# Designing an antibody Fv against a Brevibacillus HPr protein

The target was an HPr family phosphocarrier protein from Brevibacillus: MRMKKRLSITLRRALEPERMRNIVAKANQFDSYILIEHQNVQINAKSRLSTFGFFGAKQGETIVISAAGADAEEALEDLRSFLASE

The starting Fv, numbered sequentially along each chain, was: VH: QVQLVQSGAEVRKPGASVTVSCKTSGYTSTNFVIVWVRQAPGQGLEWMGVIDFALGATYFAQKFKGRVTLTRDTSTSTVFMELSSLRSDDTAIYYCARLQFGVRRGMLFFYIDFWGQGTLVTVSS VL: DIVMTQSPLSLPVTPGEAASISCRSSQSLLDANGLVMLDWYLQKPGQSPQLLIYLLSDRFTGVPHRFSGSGSGTEFTLKISRVEAEDVGVYYCMQTYLTLTFGQGTKVEIK

Predicted starting complex, target first:
């Protein structure tokens, strides 16, 4: 498995802890390894401790979500849809 | 069955460090999360920090950042809490406890379902 | 940081009567999915704390039905419908909306 999918998303709303809780819950529905990147900082989107920290991505800023695994495309589309619905 | 067994009571002088261990037992996966909470005599509960056992990732309450270190030993399923530069107001019972996570309506939530027996740390000159 | 304020701090009760403990948060604990991120814990004398209620109103396994939780996004109540002698101890609310924070506790005693 060397196929990796990436998406850039411009945030309509900051990635506050509440949004991170939803992202972690959604990411854990998939088998793929999922990363969120902002300004060269990466976090594991499946890590439950990501909800304890401030991620720092604000309204209007761009994040990159990447996924690697058999369900990577499905995972990215689900996360894109969630983040766009704001 | 998950159990959290803590090391015994400790006495220290101001300026020293102390380490409290918290051993998990039973057939737990490495995918568990431990919080540390303390309680000074006659006082309430105070969160200190959290560790993800599988990943080794940690997060600390601002009050304790810089003085507390959380580590784990995967071979013995044990978490360690070290508190440095002890002061007399660090005298307290220190608890380790398990965060249990769930998902409801698409939202991650947690609660604390198992607590260790507590470890009294006394700091006196 | 979210500040959790409990009242009363001490609550003498008569066995068989109802008791009510209040907790207030400095900001809303209601999330966008309709969950209220608030737990209640009981610490009986000489024991470690134990979970009573999570997500505002859900009783943990084995918790008697005389315990019930309710509230809004910022104001929360734990009720004990008929207090028993084994219910003495210190009750703590705890928010889980952003990290975790305990209230200062409410000591329930038999008078």
């Amino acid at each position: 498995m060397r196929m990796k999918k990436r998406l850039s998303i411009t945030l309509r709303r900051a990635l506050e802890p509440e949004r991170m809780r939803n992202i972690v819950a959604k990411a854990n529905q998939f088998d793929s390894y999922i990363l969120i990147e902002h300004q060269n900082v990466q976090i594991n989107a499946k890590s439950r401790l990501s909800t304890f920290g401030f991620f720092g991505a604000k309204q209007g800023e761009t994040i990159v979500i990447s996924a690697a695994g058999a369900d990577a495309e499905e995972a990215l589309e689900d996360l894109r849809s969630f983040l766009a619905s704001e | 069955q998950v159990q959290l067994v803590q090391s015994g009571a400790e006495v220290r002088k101001p300026g020293a460090s102390v380490t409290v261990s918290c051993k998990t037992s039973g057939y737990t996966s490495t995918n568990f999360v431990i919080v540390w909470v303390r309680q000074a005599p006659g006082q309430g509960l105070e969160w200190m920090g959290v560790i993800d056992f599988a990943l080794g990732a940690t997060y600390f309450a601002q009050k304790f950042k810089g003085r507390v270190t959380l580590t784990r030993d995967t071979s013995t399923s044990t978490v360690f809490m070290e508190l440095s530069s002890l002061r007399s107001d660090d005298t307290a019972i220190y608890y380790c406890a398990r965060l249990q996570f769930g998902v409801r309506r698409g939202m991650l939530f947690f609660y604390i379902d198992f607590w260790g027996q507590g470890t009294l740390v006394t700091v006196s000159s | 940081d979210i500040v959790m304020t409990q009242s009363p701090l001490s609550l003498p009760v008569t066995p068989g009567e109802a008791a009510s403990i209040s907790c207030r948060s400095s900001q809303s604990l209601l999330d966008a999915n309709g969950l209220v991120m608030l737990d209640w814990y009981l610490q009986k004398p000489g024991q470690s704390p134990q979970l009573l209620i999570y997500l505002l109103s859900d009783r943990f396994t084995g918790v008697p039905h005389r315990f019930s939780g309710s509230g809004s996004g910022t104001e929360f109540t734990l009720k004990i419908s008929r207090v028993e002698a084994e219910d003495v101890g210190v009750y703590y609310c705890m928010q889980t909306y952003l990290t975790l924070t305990f209230g200062q506790g409410t000591k329930v005693e038999i008078k």

Nothing was measured experimentally; all structures and effects on binding are computational predictions.

## The edge of CDR-H2 and the loops around target R21

The first mutant carried VH L55→S in CDR-H2, and its predicted affinity stayed about level with that of the starting design. The leucine had only grazed target S47, and the serine found no lasting partner, so there was probably little to lose. The starting sequence remained the working design, the one on which each mutant was built until a better one replaced it.

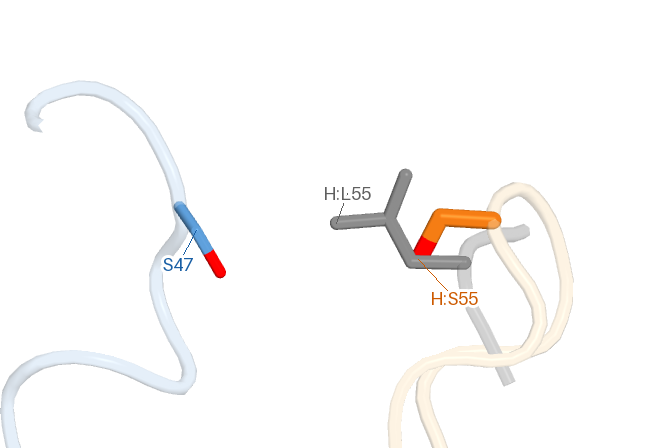
VH L55→S beside target S47, with the old side chain in gray, the new one in orange and the target in blue. Only one of the repeated predictions is pictured each time, with dashes for its possible hydrogen bonds; a bond that most other predictions lack is treated as absent in the text.

The next mutant combined VH M107→R in CDR-H3 with VL V36→I and M37→L in CDR-L1, and was predicted to be less able to bind. VH M107 had lain against target E18, R21 and N22, and VL M37 against target R21, while VL V36 had no regular contact. The mutant could not be placed reliably on the target, so its contacts were unknown. Repulsion between the new arginine and target R21 was one possible cause. None of the mutations was kept.

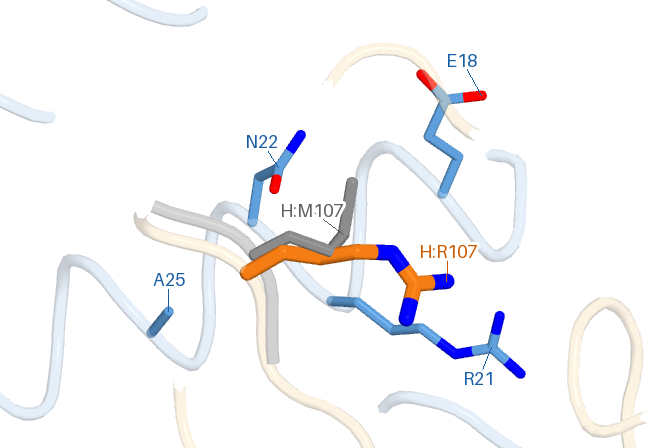
VH M107→R with target E18, R21, N22 and A25.

## CDR-H3 at target R48, and the flanking loops

VH F101→Y, in CDR-H3, showed reduced binding in the prediction and was discarded. Both rings rested against target R48, and VH V33 gained contacts with target R48 and L49, so the contacts alone did not explain the loss. The added hydroxyl may have been costly to bury there.

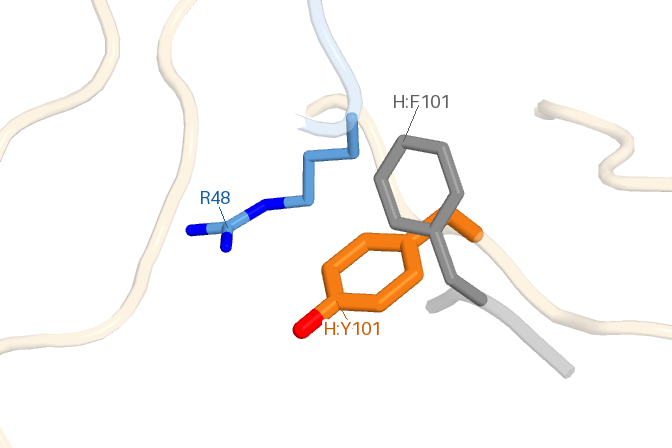
VH F101→Y beside target R48.

For VL L30→R, in CDR-L1, computed affinity stayed roughly level, and the working design was retained. An arginine might have paired with the acidic target E18, but like the leucine it only brushed that residue. An opposite charge nearby was not enough to produce a salt bridge.

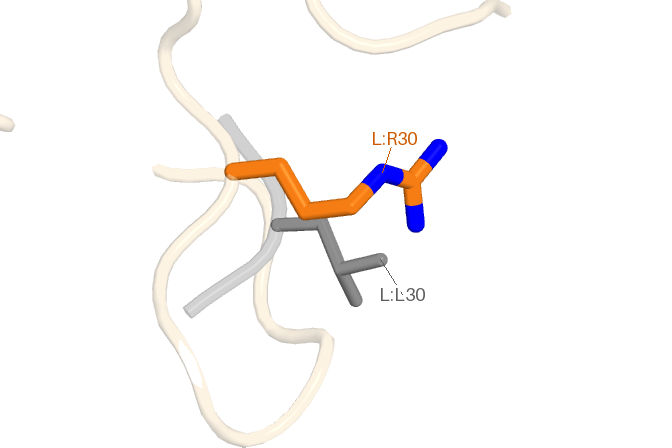
VL L30→R, with no target residue near enough to be drawn.

VH L55→A was predicted to leave the Fv about as able to bind as before, and was not adopted. Alanine, like serine, gave up the faint contact with target S47. Since a small polar and a small nonpolar residue both served, this side chain appeared to contribute little in the starting design.

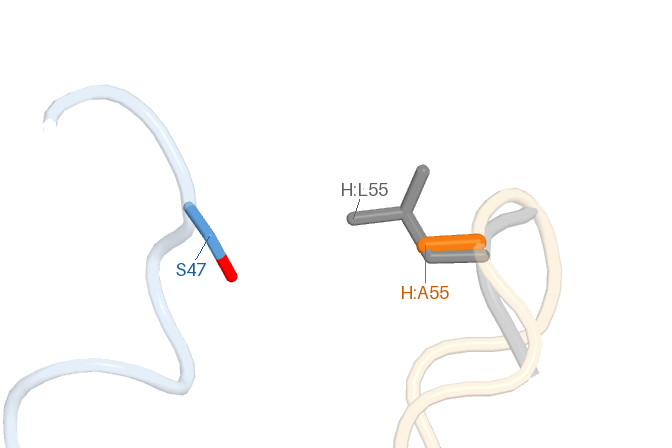
VH L55→A beside target S47.

VL M37→L, now made alone, showed essentially unchanged binding in the model and was not carried forward. Leucine, a hydrophobic residue of similar size, leaned on target R21 as methionine had. This suggested that the earlier triple mutant had suffered from VH M107→R, from VL V36→I or from the combination.

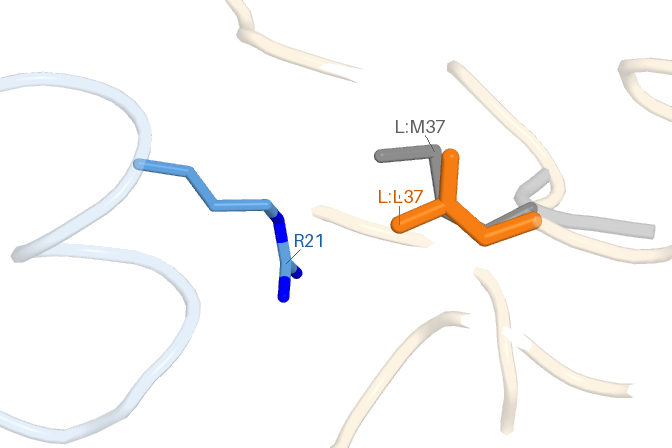
VL M37→L beside target R21.

## CDR-H3 against the target helices

With VH V103→L and L108→G in CDR-H3 and VL T96→P in CDR-L3, predicted affinity fell. VH L108 had reached target R21, V24 and R48, whereas glycine only skimmed target R21 and A25. VH L103 kept the contact with target A25, and VL P96 stayed as marginal to target R21 as the threonine. VH F101 and F110 picked up target V24 and R48, respectively, but VH M107 lost target R21. Removal of the bridging leucine was a plausible cause, although it was not isolated. The set was dropped.

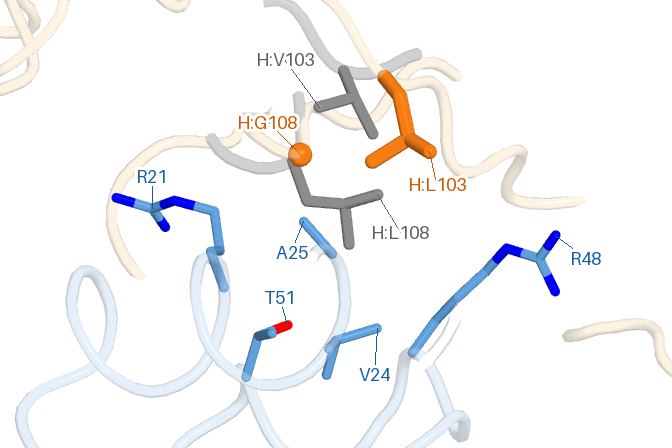
VH L108→G and V103→L with target R21, V24, A25, R48 and T51.

VH F101→V was expected to leave the Fv less able to bind, and phenylalanine was retained. Valine still met target R48, and VH V33 gained target L49, but VH V103 lost target A25. A short, branched side chain probably could not replace the broad face that a ring offers to an arginine.

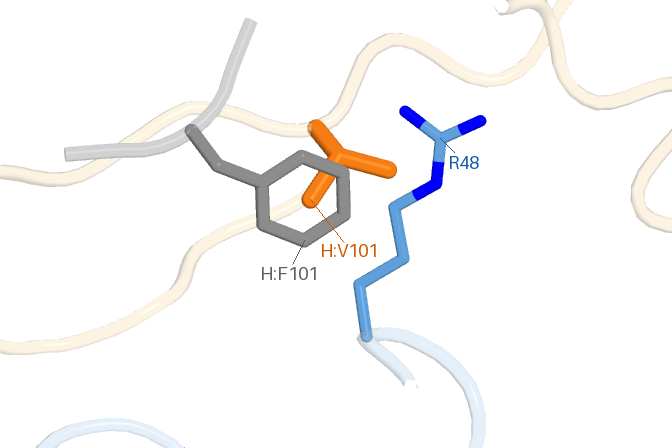
VH F101→V beside target R48.

## CDR-H2 and CDR-H3 around target S47 to G53

VH A57→E, in CDR-H2, showed improved binding in the prediction. The alanine had made only glancing contact with target L49, whereas the glutamate formed a hydrogen bond with target S47. A carboxylate is a good acceptor for a serine hydroxyl, and this new bond probably accounted for the gain. The mutant became the working design.

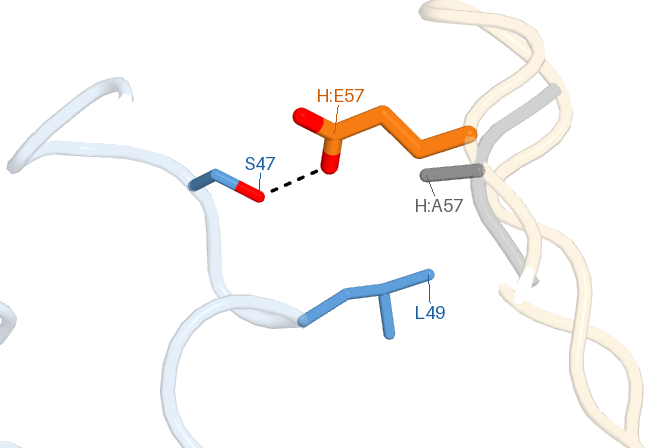
VH A57→E with target S47 and L49.

For VH F101→N, modelled affinity fell relative to the new working design, and the mutation was rejected. Asparagine made a hydrogen bond to target R48, and VH V33 and L108 also gained contact with that arginine. The polar bond was apparently worth less than the aromatic surface it replaced.

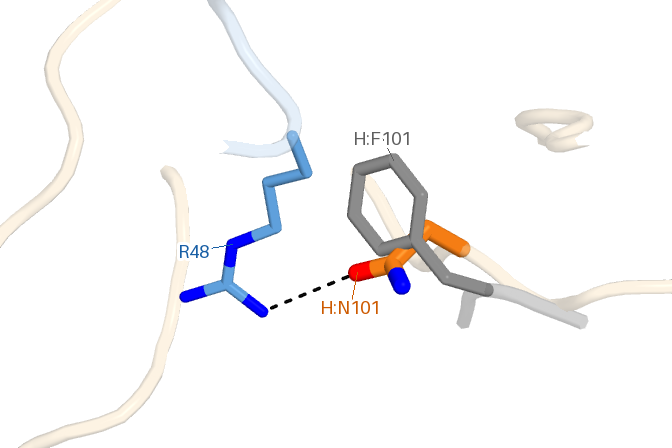
VH F101→N beside target R48.

VH L108→N was predicted to make the Fv a weaker binder and was set aside. In the working design the leucine sat against target R21 and V24, while asparagine only brushed target R21 and N28. Neighbouring contacts shifted too: VH M107 traded target E18 and R21 for A25, which VH V103 lost. A new salt bridge from VL D31 to target R21 did not compensate. As with glycine, the result pointed to a need for hydrophobic bulk here.

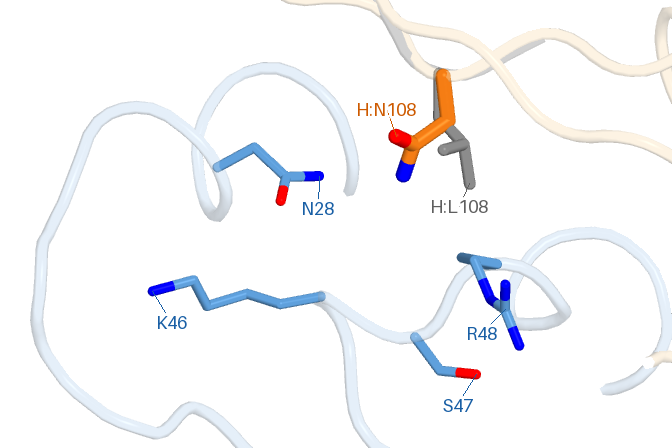
VH L108→N, with the old binder laid onto the new pose, near target N28, K46, S47 and R48.

VH Y59→L, in CDR-H2, showed reduced computed binding, so tyrosine stayed. The ring had covered target L49, F52 and G53, and leucine reached L49 and F52 but not G53. Glycine leaves its backbone exposed, and a long, flat aromatic side chain probably suited that surface better.

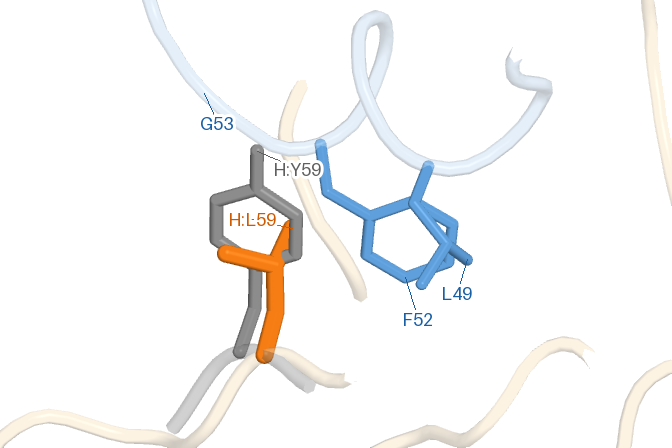
VH Y59→L with target L49, F52 and G53.

## CDR-L1 and the VH loops, from target E18 to F52

When VH F110→Y in CDR-H3 was combined with VL D31→T and A32→R in CDR-L1, predicted affinity rose sharply. VH Y110 preserved the ring contact with target F52 and also lay against target R21, to which it formed a hydrogen bond. The backbones of VH G106 and L108 gained hydrogen bonds to target N22 and R21, respectively, although VH M107 lost target N22.

VL D31 and A32 had scarcely reached target E18. Both replacements settled against it, and VL R32 made a backbone hydrogen bond with it. That arginine also rested on target R13 despite their like charges. Removing an aspartate near target E18 may have eased repulsion, but no single mutation could be given the credit. All three entered the working design.

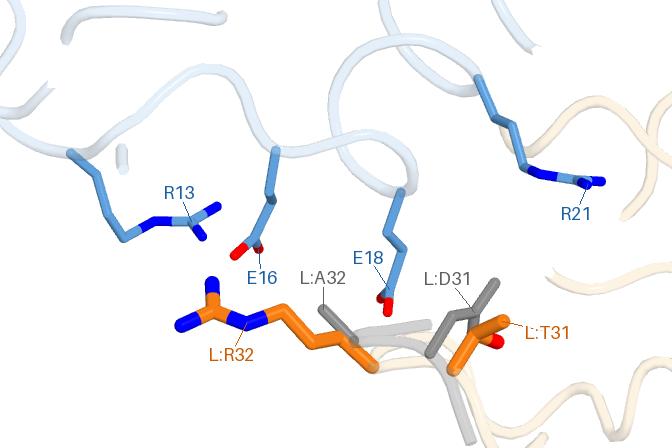
VL A32→R and D31→T with target R13, E16, E18 and R21.

VH F101→I was predicted to leave this design less able to bind and was not kept. Isoleucine still touched target R48, but VH Y110 exchanged its hydrogen bond to target R21 for one to the backbone of target R48, and VH L55 lost a contact it had by then made with target S47. Hydrophobicity alone seemed insufficient at VH 101, where the ring's shape may also have helped to position its neighbours.

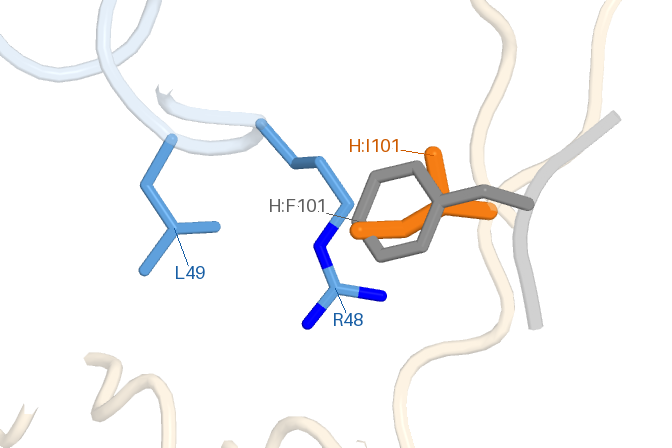
VH F101→I with target R48 and L49.

VH E57→D showed about the same predicted binding, and glutamate was retained. The shorter acid kept the hydrogen bond to target S47 and added contact with target L49, while VL L98 gained target F52. The ability to bond with the serine appeared to matter more than the length of the side chain.

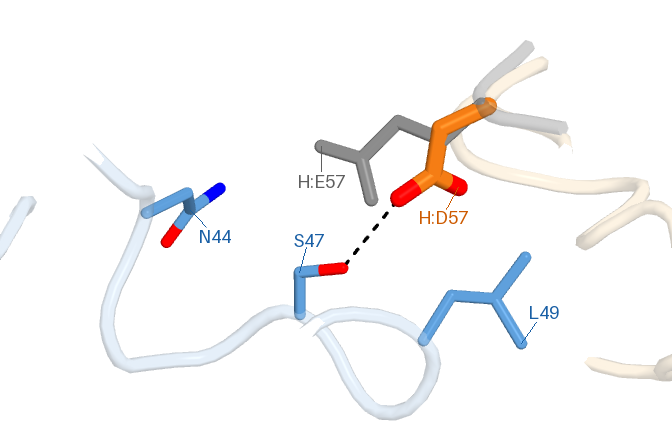
VH E57→D with target N44, S47 and L49.

For the mutant combining VH V50→M in CDR-H2, VH M107→S and VL M37→Y, computed affinity fell. VH M50 kept target L49 and F52, and VL Y37 kept target R21, but VH S107 swapped contact with target E18 and R21 for a hydrogen bond to target N22. Framework residue VH W47 lost target F52, VH G106 lost its bond to target N22, and VH Y110 turned its hydrogen bonding from target R21 to T51 and the R48 backbone. Either crowding by the larger residues or lost surface at VH 107 could have been responsible. The working design stood.

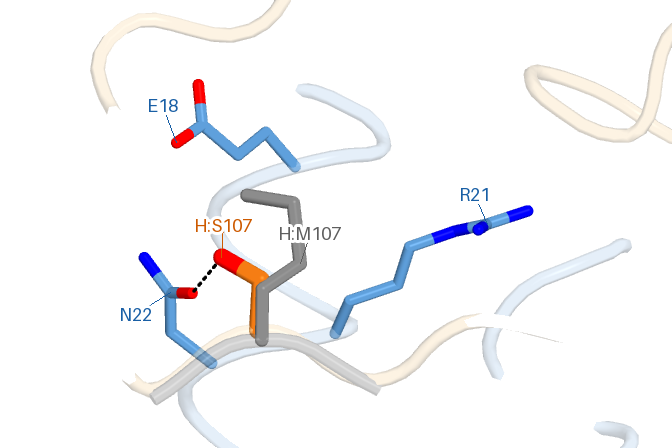
VH M107→S with target E18, R21 and N22.

VH F101→H and V103→I, together with VL T31→G, were expected to leave the Fv far less able to bind. VH H101 and I103 still met target R48 and A25, respectively, but VL G31 retained little of the threonine's contact with target E18. The hydrogen bonds from VH G106 to target N22 and from VH Y110 to target R21 were again lost, with the tyrosine switching partners as before. The damage could not be assigned to one mutation, and all were discarded.

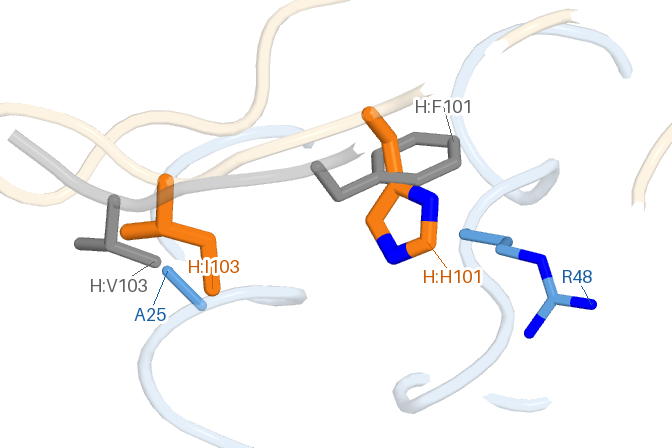
VH F101→H and V103→I with target A25 and R48.

VH M107→F showed improved binding in the model and joined the working design. Phenylalanine lay against target E18 and R21 just as methionine had, while VL R32 ceased to pack against target E18 and VL M37 against target R21. These contacts did not explain the gain. A rigid ring may have covered the aliphatic stems of the charged target residues better than a flexible chain did.

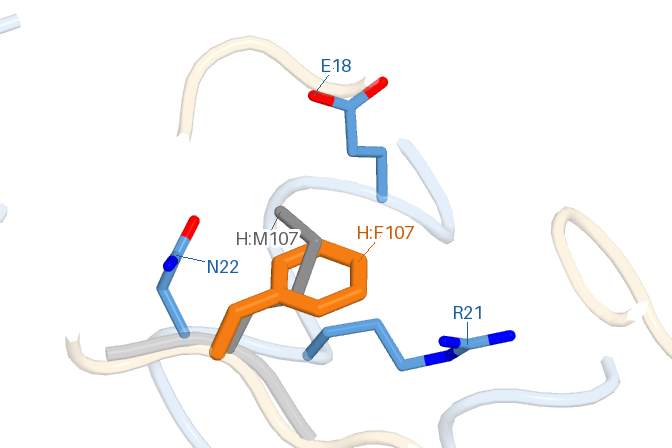
VH M107→F with target E18, R21 and N22.

## What the target wanted from a binder

The best design overall carried VH A57→E, M107→F and F110→Y with VL D31→T and A32→R. It was predicted to bind far better than the starting Fv, and its interface was modelled with confidence.

Its sequence was: VH: QVQLVQSGAEVRKPGASVTVSCKTSGYTSTNFVIVWVRQAPGQGLEWMGVIDFALGETYFAQKFKGRVTLTRDTSTSTVFMELSSLRSDDTAIYYCARLQFGVRRGFLFYYIDFWGQGTLVTVSS VL: DIVMTQSPLSLPVTPGEAASISCRSSQSLLTRNGLVMLDWYLQKPGQSPQLLIYLLSDRFTGVPHRFSGSGSGTEFTLKISRVEAEDVGVYYCMQTYLTLTFGQGTKVEIK

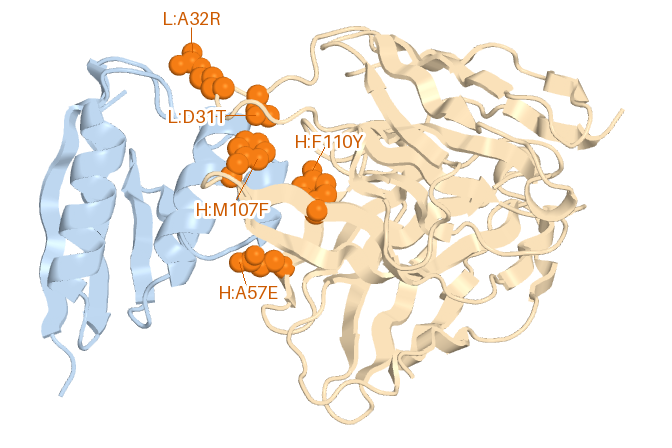
The whole final complex, with the target in pale blue, the binder in pale orange and the side chains that differ from the start as orange spheres.

The predictions favored large nonpolar side chains against the target's arginines: phenylalanine at VH 101 on target R48, phenylalanine at VH 107 on target E18 and R21, and leucine at VH 108 among target R21, V24 and R48. Target F52 was surrounded by VH W47, V50, Y59, L99 and Y110 and VL T99, with tyrosine preferred to leucine at VH 59.

They also favored polar groups that added bonds without giving up packing. Either acid at VH 57 served target S47. Tyrosine at VH 110, reaching target R21, was favored as a set with VL T31 and R32 beside target E18. VH 55, VL 30 and VL 37 tolerated the single substitutions tried but gained nothing from them.

The changes to avoid, according to the predictions, were replacing VH F101, even with tyrosine, making VH 108 small or polar, and removing the ring at VH 59. Arginine or serine at VH 107 and glycine at VL 31 also looked unfavorable, although each was tried only alongside other mutations.